A tyrosine on one of the target's helices, hydrogen-bonded to an aspartate in a binder turn, was the landmark of this site. The target was a GNAT family N-acetyltransferase from Burkholderia stagnalis, and the 64-residue minibinder also paired its first strand with a target strand. All structures and binding changes here were computed, not measured.

Target: MLKRDEDACTLPGDHAPTTIHLAVQDRERIVAIASLCEDRPEGSAPGLRAWRLRGMAVHASARGLGFGRLLVHLCLRHAQARDAELVWCTARESAHGFYEKLGFAADPQTLTMSSRPDLNFYLMRHSFA

Starting binder: MLINSAHIRLIISTDPEAFRGPGVRLELDEGRVRLFRTPPDPDDPDARIFRLERQPDGSWKVLR

Folding the sequences together gives this model.
């Protein structure tokens, strides 16, 4: 295992004391994951109470069964219970519609991430009313 | 696909190591890869494990 591969498995915020990690297990196998950490988008106001949803994945064999929606919903409830103003994520273009259906809105400008410079991403935002 | 909710668990943990280790390789929405171990030790004090119940509308209800 290369050091780059190990670093790619760790995400910023994974070790923060308020971070939670969620998984769905089917029998002995993890089939869906997400993490939620306190973090503000770059350029946001100091003191904005924001949480970043990241590390979202659903195994191909378990897609279409509502697990992604469940994890996002739980993350939104967790953040809302803690007086969050915003939950946001950086999502690949192919996941854009999934987050829109869950009430997120995309920034109009796409992004490039160093982890996958071959892909377009959106910054997706969910604000609590 | 036929699923049996009796075999489905939701796991929530504050321990960043709860899901890491050799095992399932998943590609994340942000394009990175995360490796997972199979479930945390049932006695792990940093993990909470819930049953899930599939609802008629296709959603999931978290049970205790």
């Amino acid at each position: 295992m290369l050091k780059r591969d190990e670093d790619a498995c760790t995400l910023p915020g994974d070790h923060a004391p308020t971070t939670i990690h969620l998984a769905v297990q089917d029998r002995e196998r993890i089939v869906a994951i997400a993490s939620l950490c306190e973090d503000r988008p770059e350029g946001s106001a100091p003191g904005l109470r924001a949480w970043r949803l990241r590390g979202m994945a659903v195994h191909a064999s378990a897609r279409g069964l509502g697990f992604g929606r469940l994890l996002v919903h739980l993350c939104l409830r967790h953040a809302q219970a803690r007086d969050a103003e915003l939950v946001w994520c950086t999502a690949r273009e192919s996941a854009h519609g999934f987050y829109e259906k869950l009430g997120f809105a995309a920034d109009p400008q796409t992004l490039t991430m160093s982890s996958r410079p071959d892909l377009n991403f959106y910054l997706m935002r969910h604000s609590f009313a | 696909m036929l699923i049996n909710s009796a075999h489905i668990r939701l796991i929530i943990s504050t321990d960043p190591e709860a899901f890491r280790g050799p095992g399932v390789r998943l590609e994340l929405d942000e394009g990175r890869v995360r490796l997972f171990r199979t479930p945390p030790d049932p006695d792990d004090p940093d993990a909470r494990i819930f049953r899930l119940e599939r609802q008629p509308d296709g959603s999931w209800k978290v049970l205790r």

Each mutant was made from the incumbent, the best design so far, and its mutations were kept only if it won. Mutated positions are always the binder's.

H7->M and R32->W changed a loop histidine hydrogen-bonded to target R27 and a strand arginine near target L11 and R54. Predicted affinity decreased. M7 kept the backbone bond but lost the side-chain one, while W32 lay against target A8 and L11. Removing the like-charge pairing with target R54 apparently wasn't enough to compensate.

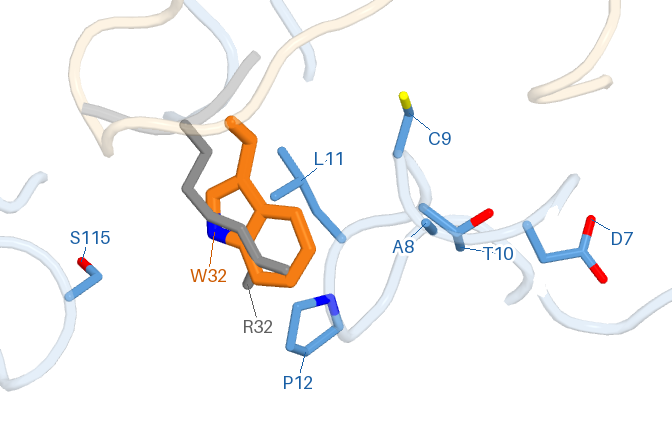
R32->W beside target A8 and L11, with the old side chain gray, the new one orange and target residues blue. In every panel, a dashed line is a polar contact in that particular model; the text follows the consensus of the predictions, so the two can differ.

L10->M and E27->K replaced a leucine resting on target L74 and a glutamate salt-bridged to target R92 and R116. Modelled binding fell far below the incumbent's. The mutant could not be placed reliably, so repulsion between lysine and those arginines is only a plausible explanation.

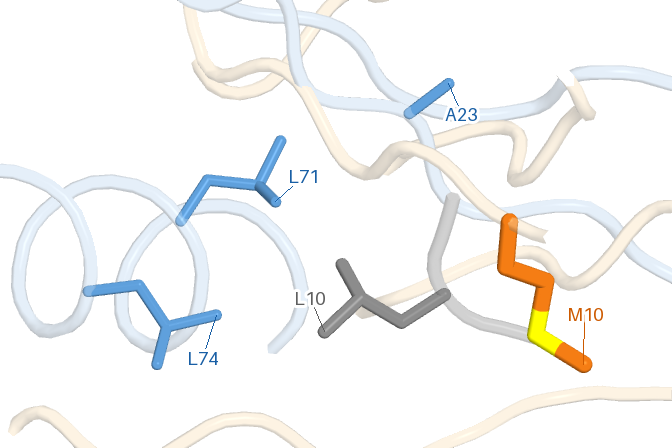
L10->M near target L71 and L74, with the mutant overlaid on the earlier pose.

H7->F, L35->N and P39->R altered the histidine at target R27, a leucine on target C9 and a loop proline grazing target Q25 and E28. The predicted verdict was improvement, making this the incumbent. F7 still lay along target R27, N35 had no stable partner, and R39 formed a salt bridge with target E28. That charge pair may have helped, though no mutation was tested alone.

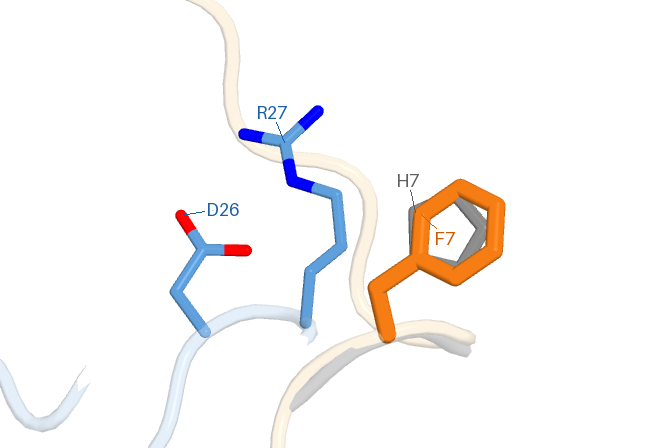
H7->F beside target D26 and R27.

L28->N and F36->Y changed strand residues touching target G55 and I33, respectively. Predicted affinity increased greatly, and both were carried forward. N28 added target A57 and Y36 added target I30, while binder F19 gained target I33 and binder D29 gained target A91. The pair probably seated this region more snugly, but the credit can't be divided.

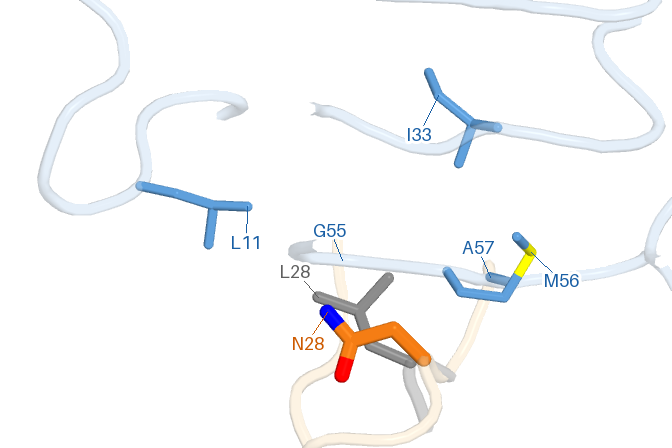
L28->N near target G55, M56 and A57.

I12->V, T14->S and D29->P altered an isoleucine on target I20 and L22, a threonine skimming target T19 to H21, and the turn aspartate, which bonded to the backbone of target M56 and R92 and to target Y99. The mutant badly underperformed the incumbent in the model. V12 lost target I20, S14 stayed peripheral, and P29 merely brushed target R92. Proline has neither a backbone NH nor a carboxylate, which likely undid the turn's bonding.

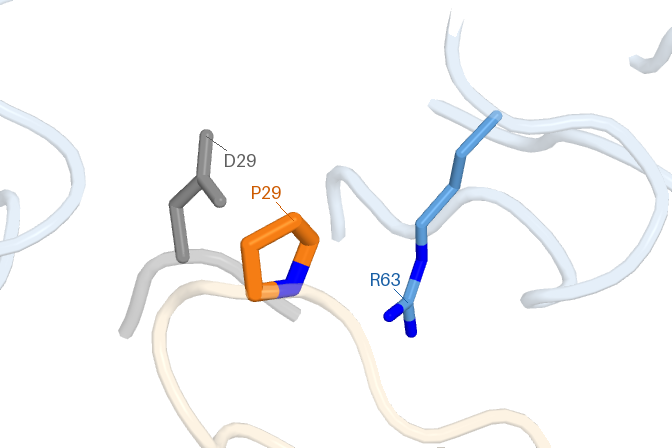
D29->P with target R63, the old binder overlaid on the new pose.

T14->S and D29->P changed the same threonine and aspartate while leaving I12 intact. The computed verdict was severe impairment. P29 touched target M56 without the aspartate's hydrogen bonds, and binder E27 lost its bridge to target R116. A large loss therefore didn't require the valine.

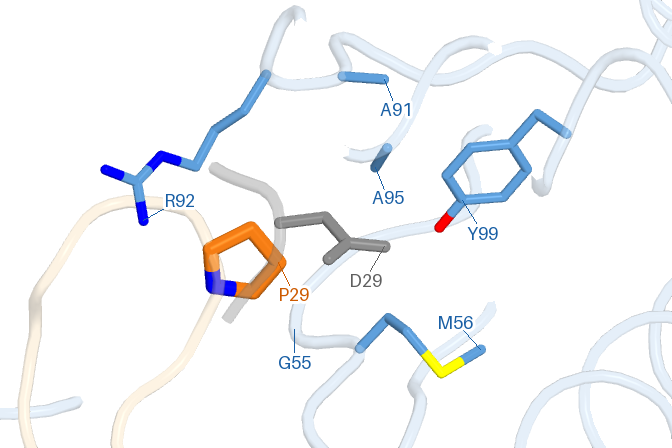
D29->P near target M56, R92 and Y99.

N28->T and S59->A replaced the asparagine against target G55 and A57 and a serine just reaching target R69. Predicted affinity decreased. T28 traded target A57 for M56 and gained a backbone bond to target R92, A59 had no lasting contact, and binder D29 lost target A91. A beta-branched residue may have shifted the adjoining turn.

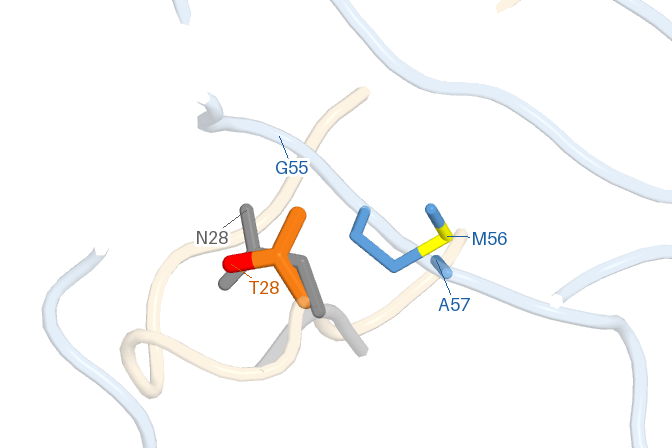
N28->T beside target G55, M56 and A57.

I12->V and E17->A shortened the isoleucine on target I20 and L22 and a loop glutamate grazing target H15. Modelled binding trailed the incumbent by a wide margin. V12 kept only target L22, and A17 had no stable partner. Thinner hydrophobic cover was a likely cost, though the glutamate may have mattered too.

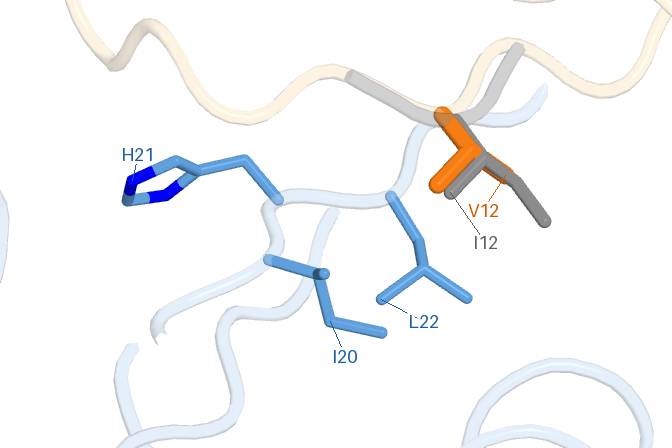
I12->V beside target I20, H21 and L22.

F7->W, V33->A and R39->V changed the ring on target R27, a valine skimming target D5 to D7, and the arginine now backbone-bonded to target E28. The prediction was impairment. W7 and V39 preserved their backbone bonds, A33 made no stable contact, and binder M1 left target S61. These small shifts didn't clearly explain the result.

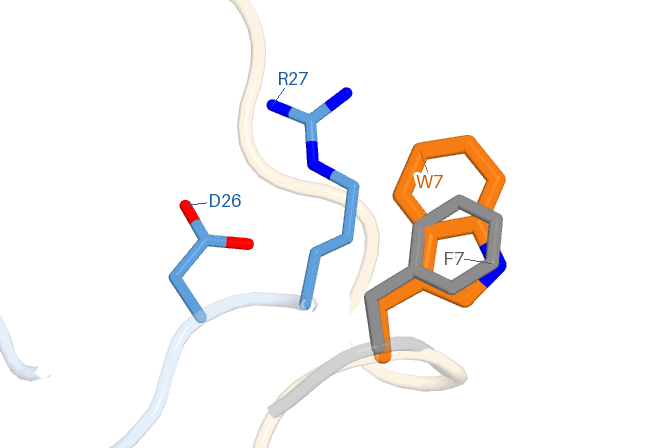
F7->W next to target D26 and R27.

D29->P and T38->A replaced the aspartate held by target M56, R92 and Y99 and a loop threonine brushing target E28. Computed affinity dropped steeply. P29 retained only contact with target M56, A38 grazed target I30, and binder G31 lost its bond to target R116, again suggesting a disrupted turn.

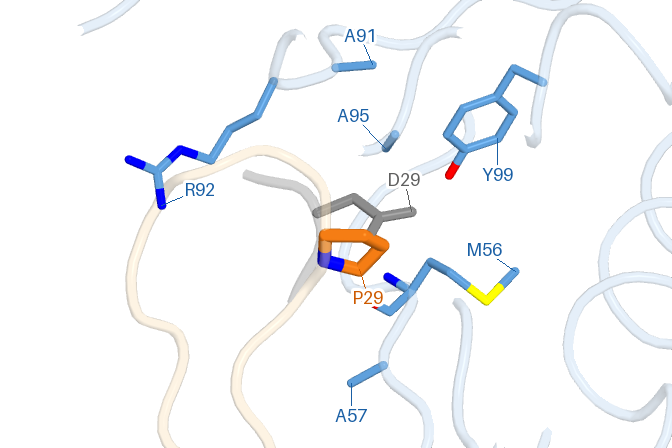
D29->P among target M56, A91, R92 and Y99.

R25->I and E30->K changed an arginine with no regular target partner and a turn glutamate that bridged to target R54 and bonded to the backbone of target G55. Predicted binding fell far short of the incumbent's. I25 remained unengaged, while K30 moved to target T90 and F121, close to the positive target R52. Binder E27 also lost its salt bridges. Charge reversal in this basic patch was the likely cause.

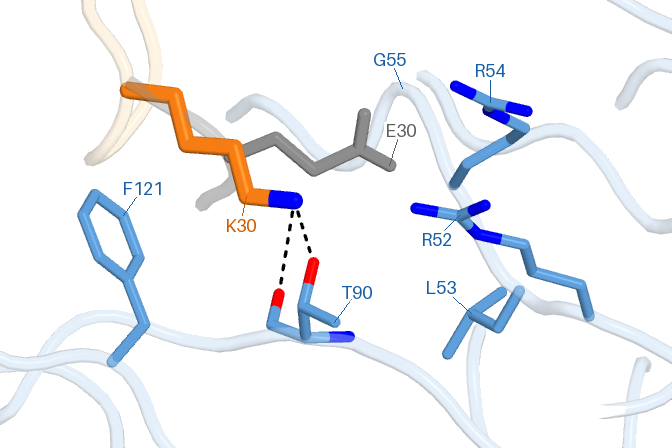
E30->K near target R52, R54, T90 and F121.

F7->I, E27->L and D29->P altered the ring on target R27, the glutamate paired with target R92 and R116, and the aspartate at target Y99. The modelled verdict was heavy impairment. I7 kept just its backbone bond, and L27 and P29 made only glancing contacts. Stripping polar groups from the turn region probably dominated.

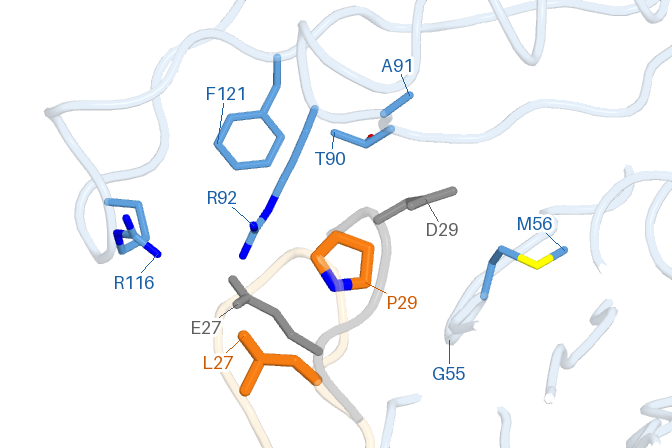
D29->P and E27->L near target M56, R92 and R116.

M1->F, R9->E and E30->D changed a methionine on target D26 and S61, an arginine backbone-paired with target Q25, and the glutamate at target R54. Predicted affinity decreased sharply. F1 hardly reached target S61, and E9 added a bond to target Q25. D30 lost target R54 and G55, making a backbone bond to target S115 instead. Reach may matter as much as charge here, though the other mutations cloud that reading.

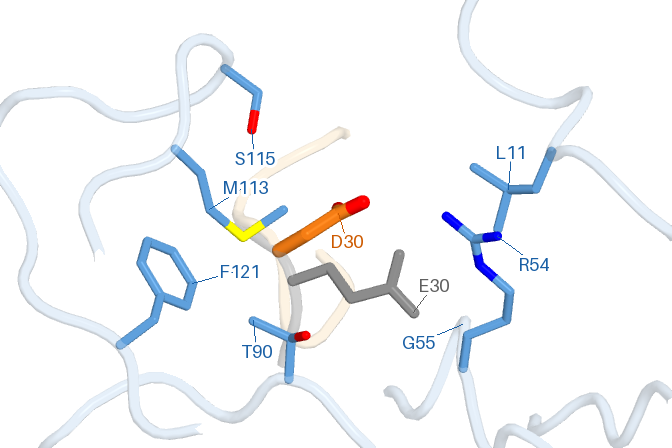
E30->D near target R54, G55 and S115.

G31->F, R34->Y and G58->A replaced a glycine bonded to target R116, an arginine lying along target D7, C9 and L11, and a glycine skimming target L65. In the model, this greatly underperformed the incumbent. F31 touched target R92, R116 and L119 but lost the hydrogen bond. Y34 met target C9 and I33 without arginine's bond to the C9 backbone, and A58 bonded to target R69. Aromatic bulk seemed a poor substitute for the polar contacts.

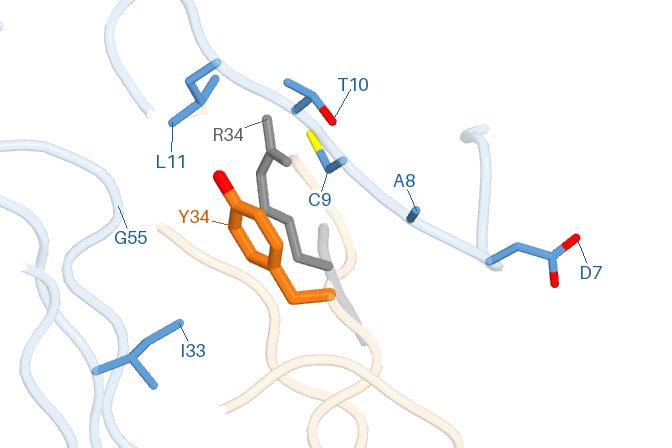
R34->Y near target D7, C9, L11 and I33.

I11->M, Y36->V and V62->Y changed strand residues sitting on target Q25, on I30 and I33, and on L74, respectively. Severe impairment was predicted. All kept those partners and M11 gained more, although binder F19 lost target I33. The contacts offered little explanation for so large a drop.

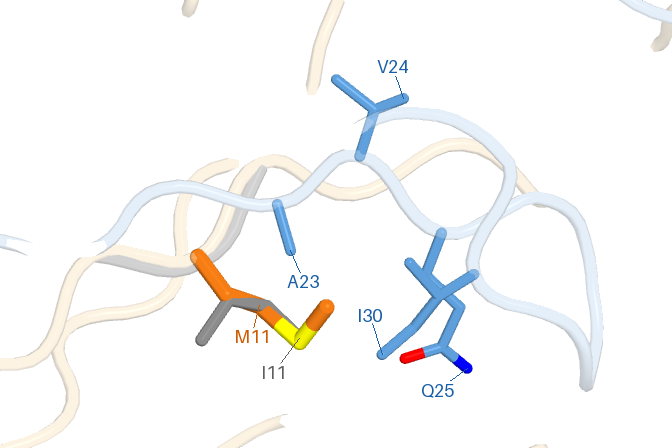
I11->M beside target A23, Q25 and I30.

I3->V and D29->P altered a loop isoleucine on target L65 and the aspartate bonded to target M56, R92 and Y99. Expected affinity fell greatly. V3 let go of target L65, P29 sat loosely, and binder E30 lost its bond to target G55, so the proline's disturbance seemed to spread along the turn.

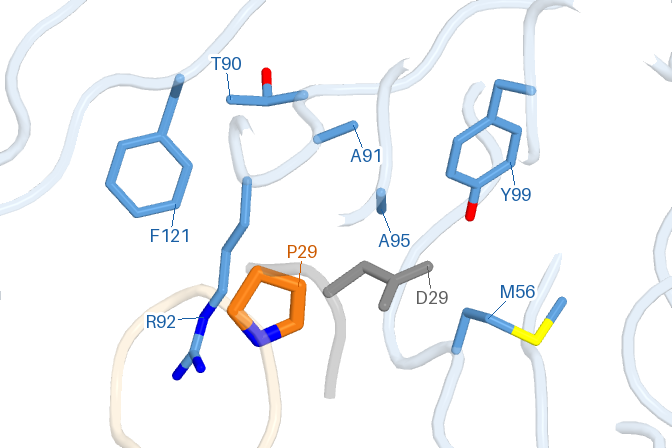
D29->P near target M56, T90, R92 and F121.

I8->V, R9->K and D29->S changed an isoleucine on target D26 and F67, the arginine paired with target Q25, and that same aspartate. Computed binding lagged far behind the incumbent's. V8 lost target D26, and K9 kept the strand pairing. S29 preserved the hydrogen bonds but no longer nestled against target M56 and A91. Hydrogen bonds without a close fit may not suffice, though the shorter V8 could share the blame.

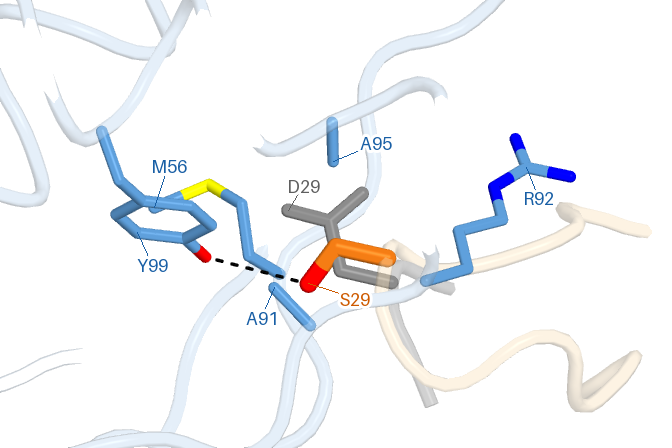
D29->S among target M56, A91, R92 and Y99.

P16->E, R32->E and Y36->T replaced a proline against target D14, H15 and H21, the arginine near target R54, and the tyrosine on target I30 and I33. The predicted verdict was major impairment. E32 gained a salt bridge to target R54 and T36 kept its partners, but E16 sat near the acidic target D14, and binder D29 lost side contact with target M56 and A91. Repulsion and the missing ring may have outweighed the new bridge.

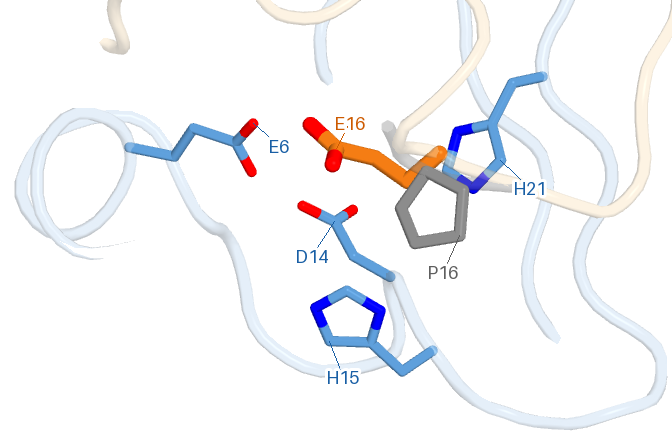
P16->E near target D14, H15 and H21.

I12->V and P22->K changed the isoleucine on target I20 and L22 and a loop proline with no consistent target contact. Predicted affinity decreased. K22 found no partner, and V12 lost target I20, as it had in every mutant carrying it, suggesting that isoleucine's extra carbon was useful.

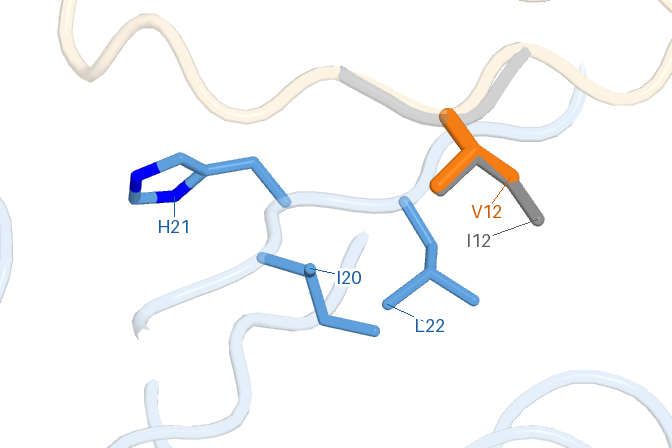
I12->V alongside target I20 and L22.

The best design overall came from the L28->N and F36->Y mutant, which inherited H7->F, L35->N and P39->R. It was predicted to bind far better than the start, with a confidently modelled interface.

Final binder: MLINSAFIRLIISTDPEAFRGPGVRLENDEGRVRNYRTRPDPDDPDARIFRLERQPDGSWKVLR

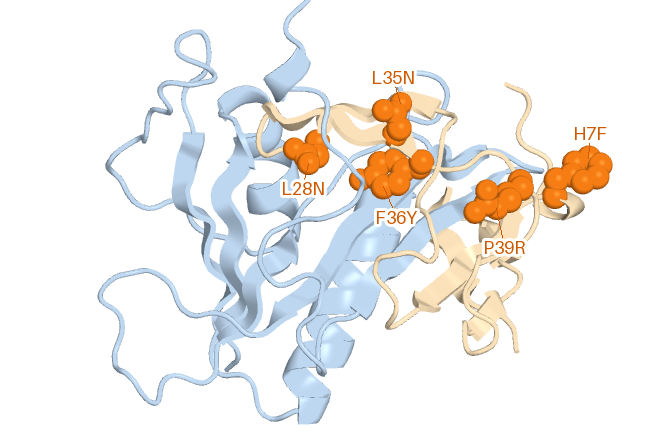
The final complex, with the target pale blue, the binder pale orange and side chains that differ from the start as orange spheres.

The predictions favored an acidic turn fitted to the target's basic patch: binder E27 against target R92 and R116, binder D29 against target M56, A91 and Y99, and binder E30 long enough to reach target R54. Around that turn, the favored binder had asparagine at 28, glycine at 31, arginine at 34 and tyrosine at 36. Its first strand paired with the target backbone and offered hydrophobic I8, L10 and I12, while binder L52, W60 and V62 covered the target helix from F67 to L74. Binder F7 and R39 met target R27 and E28.

Since mutations always came in groups, these preferences remain inferences. The predictions argued most consistently against proline at binder position 29 and valine at 12. They also disfavored mutants with lysine at 27 or 30, a shorter acid at 30, a small side chain at 36, or an acid facing target D14.